The starting design is an antibody Fv that sits against a mostly helical face of an Rrf2 family transcriptional regulator from Bacteroidota. All the structures and binding effects described here are computed predictions, and none has been measured in an experiment.

Target: MLSNTCKYAIRALIYLGRFSDGKGTKIGIKKISSELDIPTPFLGKILQNLVKQKVLVSTKGPNGGFGLGKPKDEISLYDIVSIIDGEDFFKNCLISMEPCSTHHEQGQPCPVHKSFSEVREKLYKFYCETTLATVIDDMEGHEDLIKM

Starting design: VH: QVQLVQSGGEVKKPGASVKVSCKASGYTDSRDIYSWVRQAPGQGLEWMGWITPFLEYANYEQKFQGRVTMTTDTSTGTAYMELRSLTSDDTAVYYCARSNYSPSSEYVGGAMPVWGQGTTVTVSS VL: DIQLTQSPDSLAVSLGERATINCKSSQSLYDSLLKKNMLAWYQQKPGQPPKLLIYWASNRASGVPDRFSGSGSGTDFTLTISSLQAEDVAVYYCQQVYSDSYTFGGGTKVDIK

The predicted pose of the binder on its target:
Amino acid sequence: MLSNTCKYAIRALIYLGRFSDGKGTKIGIKKISSELDIPTPFLGKILQNLVKQKVLVSTKGPNGGFGLGKPKDEISLYDIVSIIDGEDFFKNCLISMEPCSTHHEQGQPCPVHKSFSEVREKLYKFYCETTLATVIDDMEGHEDLIKM
Amino acid sequence: QVQLVQSGGEVKKPGASVKVSCKASGYTDSRDIYSWVRQAPGQGLEWMGWITPFLEYANYEQKFQGRVTMTTDTSTGTAYMELRSLTSDDTAVYYCARSNYSPSSEYVGGAMPVWGQGTTVTVSS
Amino acid sequence: DIQLTQSPDSLAVSLGERATINCKSSQSLYDSLLKKNMLAWYQQKPGQPPKLLIYWASNRASGVPDRFSGSGSGTDFTLTISSLQAEDVAVYYCQQVYSDSYTFGGGTKVDIK
């Protein structure tokens, strides 16, 4: 369901949320890349997109790097997925390659629309309400999962 | 500052339908949720259902299943509630209320911080 | 299926005194993902829509005076007005937002003695 790019973005945000010292210290891309085992060019693309969307901030220079651009309890999984994969991720039909609204407008719902719409609403709510802070708190004692 | 402005009061006969509108004046968000709540004279608040406009998904209280339809028009920022097969027991003030799933400084945990002024619906023969 | 029972149905309190309103839920309102109790309190004055006072059982909404506080967890919740003022004469409602059916309590009318 989540793209590989989105999974990498979430892992990077978890790392930055755990290991920023809260004093404005930034973490360099090479350190993030080595700790998470993500190729630097790919990671750089992801991190710059998140900076553009103000989820992260970056600074240049010898003490430069990346840090969170807003409080970790104000960064939702919805925000990350919307930035990386787009909002239509949440509207897609389970079976069709098109949004469920396309089928509704034509008067013919997708094959499992009624059965899936309730599940989709619950997933949507979960993504909207689950923050980086929640995920970090739940990962206490399971830090090695980020490297995977 | 978001305000919700509802349509005017209505008098209906038993068996008729009523459709109440609720227009948001201000910024709206894809994560907005609209609830409909009614209050019969001298009675408490009764939740009727909510709609998530972004997903076009409505969830109704069981008592109203089959009689109520909640819709939205995102182009105008307007929510609608239609109640069919009215009886005198449906005489009430009908409120719309807005909540939002976004975890921001204005997030209130799914509670409803913004309310419309109410629409009085009177059902009499 | 979540029922909320408020008590008392009404109370009269002297100006400047403490008012205490209870709300009991038929099941726990604690959300283990959010780590919050999914209960809200509203104030409603005659002829007006409800106004949000408290969310997550104990968090004051923006612009709500300090004399309003919420407490409790699980199934038992309390709204306290530490020093009742004339403008606090209203009906107070609890609401659960734990389930998909956002149930209200029956209300508690607060008057000045």

Numbering runs sequentially along each chain, without an antibody scheme. The heavy chain supplies most of the interface. Its CDR-H2 residues Trp50, Thr52, Phe54, Leu55 and Tyr57 gather around target Glu121 and Tyr124, joined by Tyr101 from CDR-H3. In CDR-H1, Ser30 and Arg31 reach target Tyr78, Asp79 and Glu87. Light-chain Leu33 and Leu34 rest on target Phe126 and Glu129, respectively, while light-chain Lys35 and Asp100 form salt bridges with target Asp138 and Lys122.

Heavy-chain E106K+Y107V with light-chain L33I is favored by the calculation over the starting design. Heavy-chain position 106 has no lasting contact as either glutamate or lysine, and Val107 gives up the tyrosine's hydrogen bond to target Glu129. Light-chain Ile33 keeps target Phe126 but loses Thr134, and heavy-chain Thr52 no longer lies against target Tyr124. These losses do not explain the gain. A more positive loop may suit the acidic residues nearby, but no substitution is tested alone. All three are carried forward.

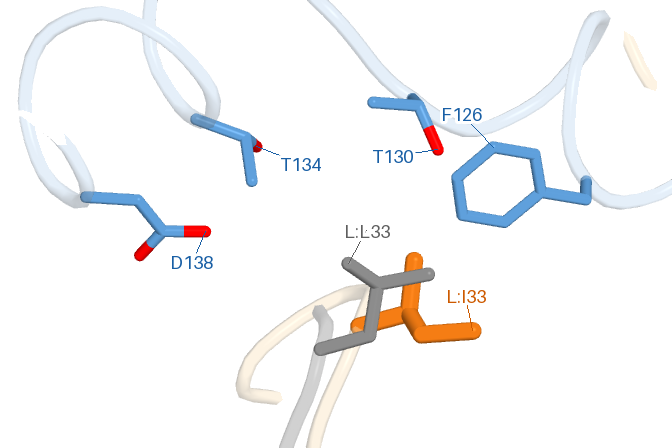
Light-chain L33I beside target Phe126, Thr130, Thr134 and Asp138, with the old side chain gray, the new one orange and the target residues blue. The close-ups each come from a single predicted structure, whose polar contacts are dashed; the text counts only contacts that most of the models share.

The calculation strongly disfavors heavy-chain Y101W. Tyr101 hydrogen-bonds to target Glu121 and lays its ring against Tyr124, Lys125 and Cys128. Tryptophan is also aromatic, but it is bulkier and lacks the hydroxyl, so it may fit this site poorly. The variant cannot be placed reliably on the target, which leaves its contacts unknown. Tyrosine stays.

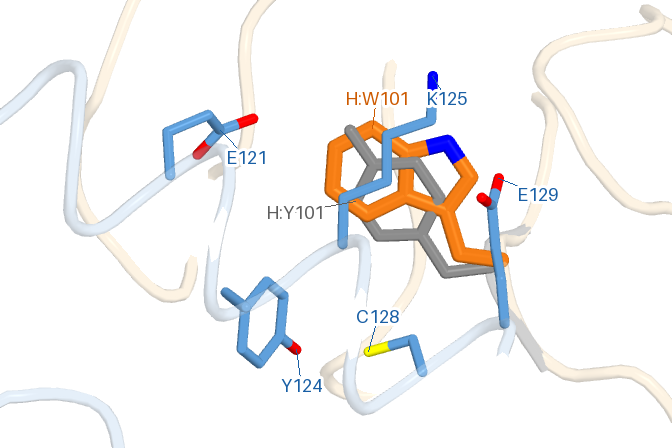
Heavy-chain Y101W among target Glu121, Tyr124, Lys125, Cys128 and Glu129.

Heavy-chain S30E+R31W with light-chain I33A is also strongly disfavored and is dropped. No dependable binding geometry emerges, so the old contacts are the only guide. Heavy-chain Ser30 hydrogen-bonds to target Tyr78 and Glu87, and Arg31 pairs with target Asp79. Adding a negative charge while removing a positive one plausibly sets the loop against this acidic patch. Light-chain Ala33 also offers less surface to target Phex126, and these effects cannot be separated.

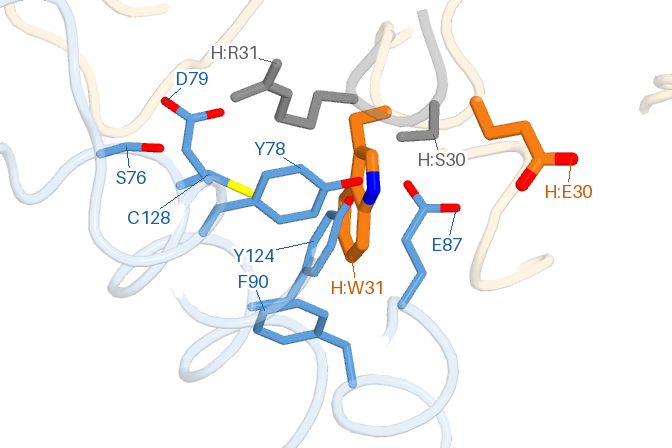
Heavy-chain S30E+R31W, laid onto the earlier design's pose, near target Tyr78, Asp79, Glu87 and Tyr124.

Heavy-chain T52N is favored and becomes part of the best design so far. Threonine and asparagine both hydrogen-bond to target Glu121, so the contacts alone do not account for the difference. Asparagine reaches a little farther and has no branch next to the backbone, which may allow a more comfortable geometry. Because this substitution is made alone, the predicted gain belongs to it.

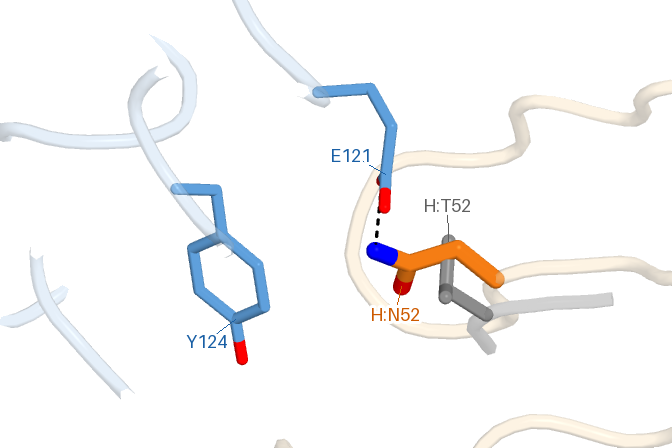
Heavy-chain T52N next to target Glu121 and Tyr124.

With heavy-chain L55F+E56G+P103M, the design is strongly disfavored. In the best design so far, Leu55 nestles among target Lys91, Arg120, Glu121 and Tyr124. Heavy-chain Pro103 rests on target Ser76 and Thr131, while heavy-chain Glu56 has no persistent partner. The variant's placement is too uncertain to interpret. Phenylalanine might crowd the leucine's site, and adding a glycine while removing a proline could loosen both loops. None of these substitutions is kept.

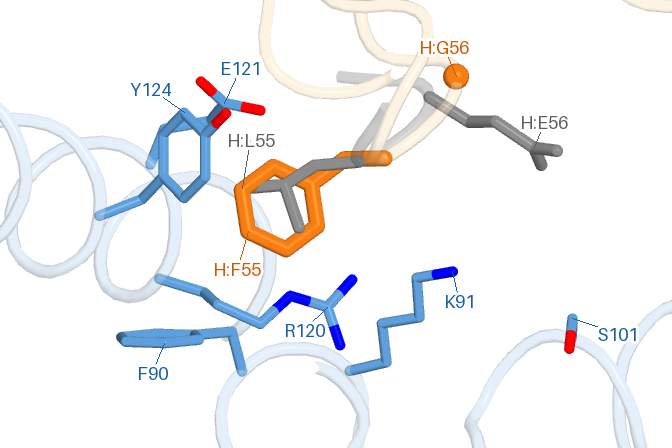
Heavy-chain L55F+E56G near target Phe90, Lys91, Arg120, Glu121 and Tyr124.

Heavy-chain R31Y is disfavored by a wide margin. Tyrosine preserves the arginine's packing against target Tyr78 and Cys128, and it hydrogen-bonds to Ser76 and Asp79. However, the salt bridge to Asp79 is gone, and heavy-chain Leu55 loses touch with target Lys91. The likely lesson is that neutral hydrogen bonds do not replace a complementary charge at this acidic site. Arg31 is retained.

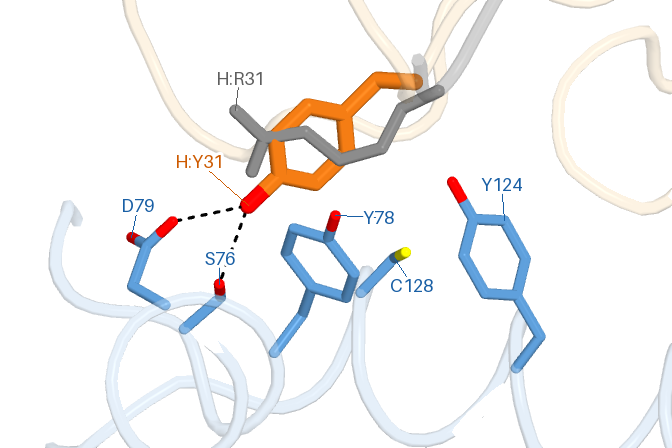
Heavy-chain R31Y with target Ser76, Tyr78, Asp79, Tyr124 and Cys128.

Combining heavy-chain L55I+Y101F with light-chain L34W gives a variant that the calculation strongly disfavors. Its contacts cannot be read with confidence, but the chemistry suggests possible causes. Phe101 lacks the hydroxyl needed for the hydrogen bond to target Glu121. Ile55 moves a branch within a well-surrounded site, and light-chain Trp34 puts a large ring where leucine met target Glu129. Any of these could contribute, and the variant is set aside.

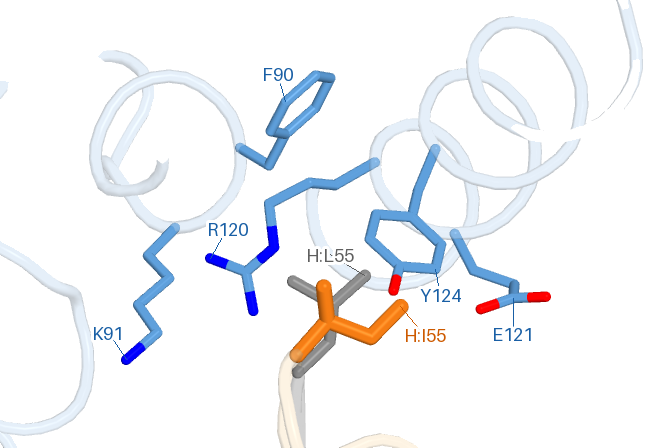
Heavy-chain L55I among target Phe90, Lys91, Arg120, Glu121 and Tyr124.

Heavy-chain L55Y+Y57D+Y101R is disfavored, although its new contacts look attractive. Arg101 forms salt bridges with target Glu121 and Glu129. Asp57 trades aromatic packing for a hydrogen bond to target Ser117 and a salt bridge to Arg120, and Tyr55 reaches the backbone of target Phe90. In exchange, positions 55 and 57 stop packing against target Glu121, and position 101 leaves target Tyr124. Heavy-chain Ser30 also loses its hydrogen bonds to target Tyr78 and Tyr124. The new polar pairs apparently do not repay the disturbed fit, so the best design so far stands.

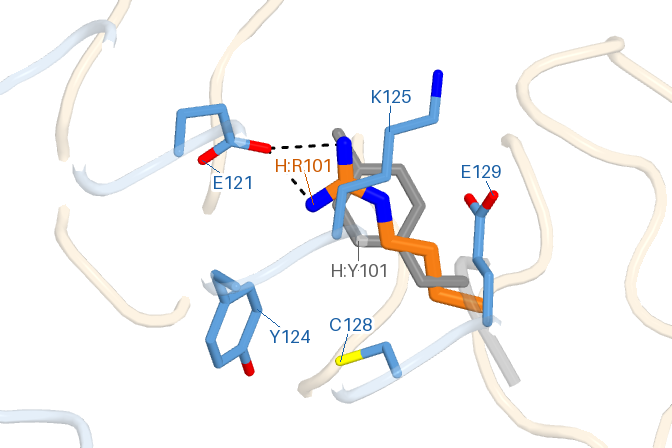
Heavy-chain Y101R beside target Glu121, Tyr124, Lys125, Cys128 and Glu129.

The calculation is essentially indifferent to heavy-chain S104G with light-chain I33N+S101T. Heavy-chain position 104 only grazes the target, at Glu74 before and Asp73 after, and light-chain position 101 has no stable contact in either form. Light-chain Asn33 exchanges packing against target Phe126 for a hydrogen bond to Thr130, while heavy-chain Leu55 gains a backbone hydrogen bond to target Arg120. The substituted positions seem tolerant, though opposing effects could cancel. The variant is not adopted.

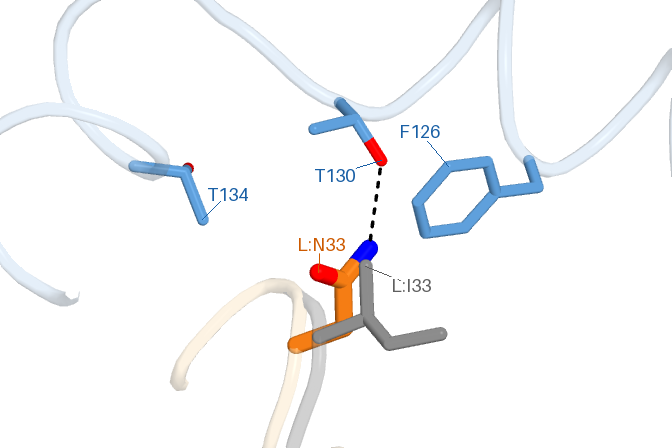
Light-chain I33N near target Phe126, Thr130 and Thr134.

Heavy-chain S30P+N52T comes out disfavored. Pro30 keeps the backbone hydrogen bond to target Tyr124 but, having no hydroxyl, loses those to Tyr78 and Glu87. Thr52 still bonds to target Glu121, yet it undoes a substitution that was favored on its own. The reversal probably explains some of the drop, leaving the proline's share uncertain. Ser30 and Asn52 remain.

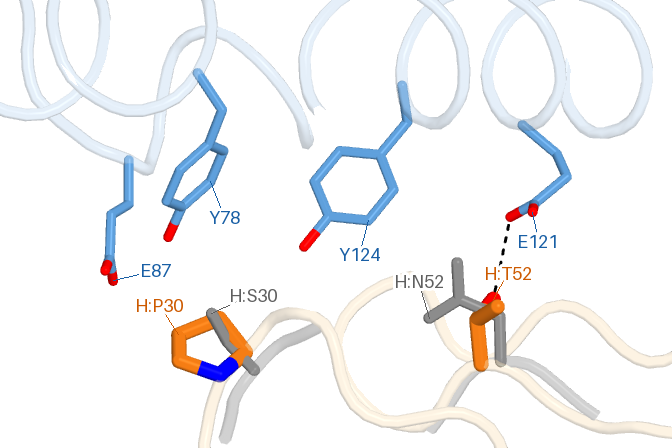
Heavy-chain S30P+N52T with target Tyr78, Glu87, Glu121 and Tyr124.

The pair of heavy-chain substitutions N52W+E56Y is strongly disfavored and is discarded. The variant yields no trustworthy arrangement on the target. Both asparagine and threonine at position 52 are small enough to sit beside target Glu121 and hydrogen-bond to it, whereas tryptophan may simply be too large. Heavy-chain Glu56 has no regular target contact to lose, although replacing it could still alter the loop.

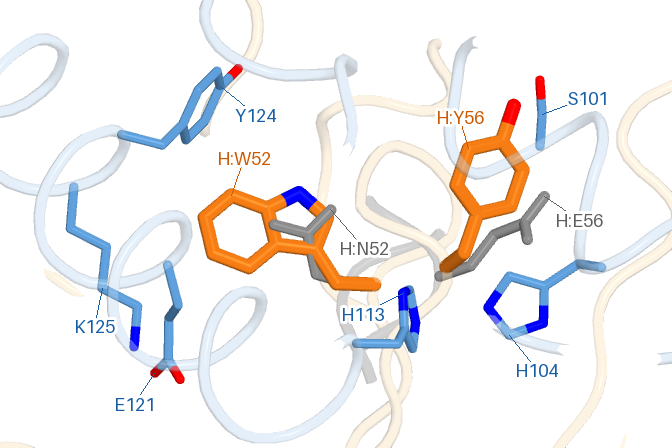
Heavy-chain N52W+E56Y with target His104, His113, Glu121, Tyr124 and Lys125.

Light-chain K35N is neither favored nor disfavored. In the best design so far, Lys35 forms salt bridges with target Asp137 and Asp138. Asparagine lets go of these, while light-chain Ile33 picks up a contact with target Glu129. Compare this with heavy-chain Arg31: salt bridges evidently differ in worth, perhaps because water competes more effectively for some than for others. With no gain from the substitution, Lys35 stays.

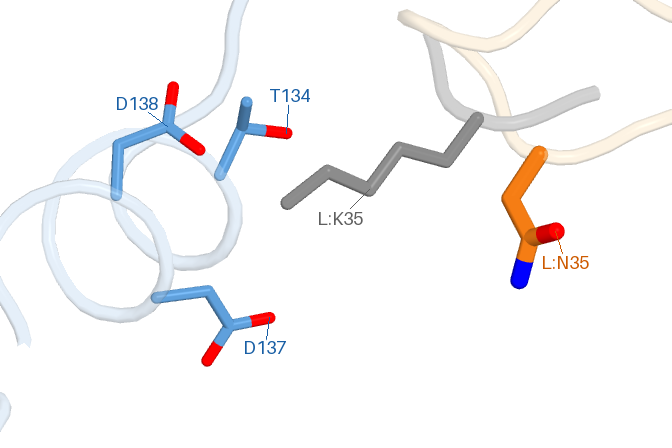
Light-chain K35N beside target Thr134, Asp137 and Asp138.

The calculation favors heavy-chain G110R with light-chain I33L. Where Gly110 had no sustained contact, arginine forms a salt bridge with target Glu129, although it also approaches the positive charge of target Lys125. Light-chain position 33 returns to its original leucine and still lies against target Phe126. The new salt bridge is a plausible source of the gain, but the two substitutions are not tested separately. Both are carried forward.

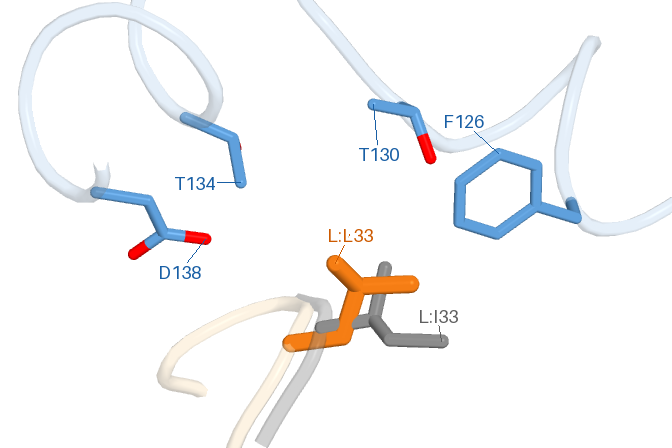
Light-chain I33L next to target Phe126, Thr130, Thr134 and Asp138.

Heavy-chain R110L with light-chain K35Y is disfavored. Leu110 merely brushes target Lys125 and Glu129, so it relieves the like-charge encounter but gives up the salt bridge. Light-chain Tyr35 loses the pairing with target Asp138 and only skims Thr134 and Asp137. Since removing Lys35 made little difference earlier, suspicion falls on the loss of Arg110, though tyrosine may carry a cost that asparagine did not. Both positive residues are kept.

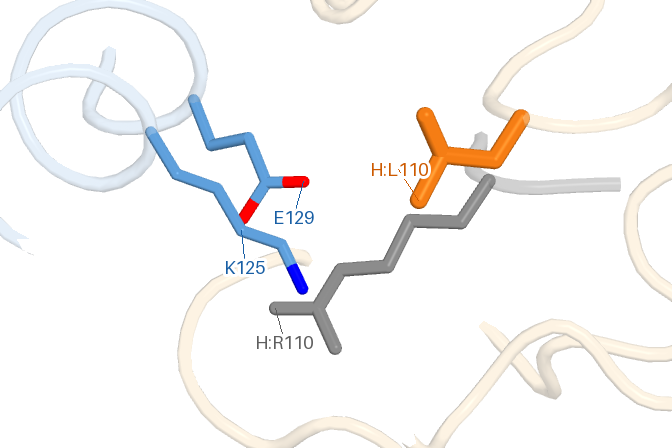
Heavy-chain R110L near target Lys125 and Glu129.

Heavy-chain F54A+Y57K+S105H is likewise disfavored and is not taken up. Ala54 still touches target Tyr124 but cannot reach Glu87 and Lys91 as the phenyl ring did. Lys57 gains a salt bridge to target Glu118 and stays against Glu121, but loses Ser117. Heavy-chain His105 gives up only a faint contact with target Glu74. As in the variant containing Y57D, a new charge pair seems not to make up for lost packing.

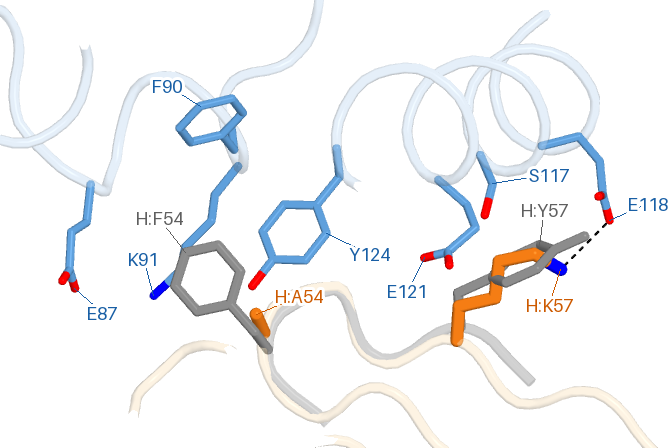
Heavy-chain F54A+Y57K with target Glu87, Lys91, Ser117, Glu118, Glu121 and Tyr124.

The best design overall carries heavy-chain T52N+E106K+Y107V+G110R, with the light chain back at its starting sequence. The calculation strongly favors it over the starting design, and its interface is predicted with moderate confidence.

Final design: VH: QVQLVQSGGEVKKPGASVKVSCKASGYTDSRDIYSWVRQAPGQGLEWMGWINPFLEYANYEQKFQGRVTMTTDTSTGTAYMELRSLTSDDTAVYYCARSNYSPSSKVVGRAMPVWGQGTTVTVSS VL: DIQLTQSPDSLAVSLGERATINCKSSQSLYDSLLKKNMLAWYQQKPGQPPKLLIYWASNRASGVPDRFSGSGSGTDFTLTISSLQAEDVAVYYCQQVYSDSYTFGGGTKVDIK

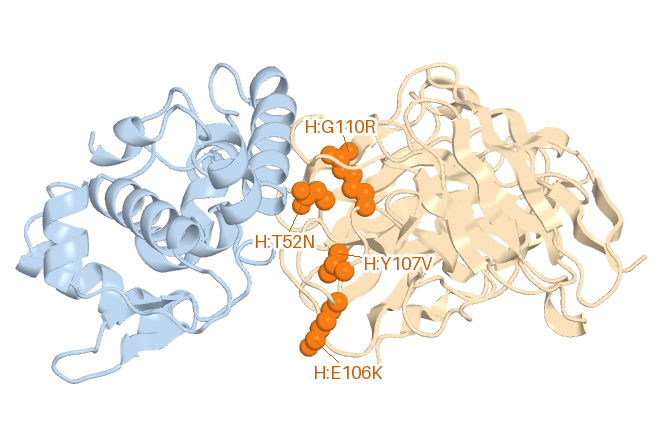
The whole final complex, with the target pale blue, the binder pale orange and the side chains that differ from the start as orange spheres.

The predictions favor a binder that fits closely around target Glu121 and Tyr124 and brings positive charge to the acidic residues on either side. The central packing comes from heavy-chain Trp50, Phe54, Leu55, Tyr57 and Tyr101, the last of which also hydrogen-bonds to Glu121. Heavy-chain position 52 does best with a small polar residue, asparagine ahead of threonine, although its hydrogen bond is not a steady feature of the final model. Heavy-chain Arg31 facing target Asp79 is the best-supported charge pair. Heavy-chain Arg110 facing target Glu129, and the hydroxyl of heavy-chain Ser30 facing target Tyr78 and Glu87, also appear useful, on evidence from combined substitutions.

Light-chain positions 33 and 35 and heavy-chain position 104 seem to allow more freedom. The predictions argue against extra bulk at heavy-chain positions 52, 55 and 101, against removing the charge at heavy-chain position 31, and against trading the central aromatic packing for additional salt bridges.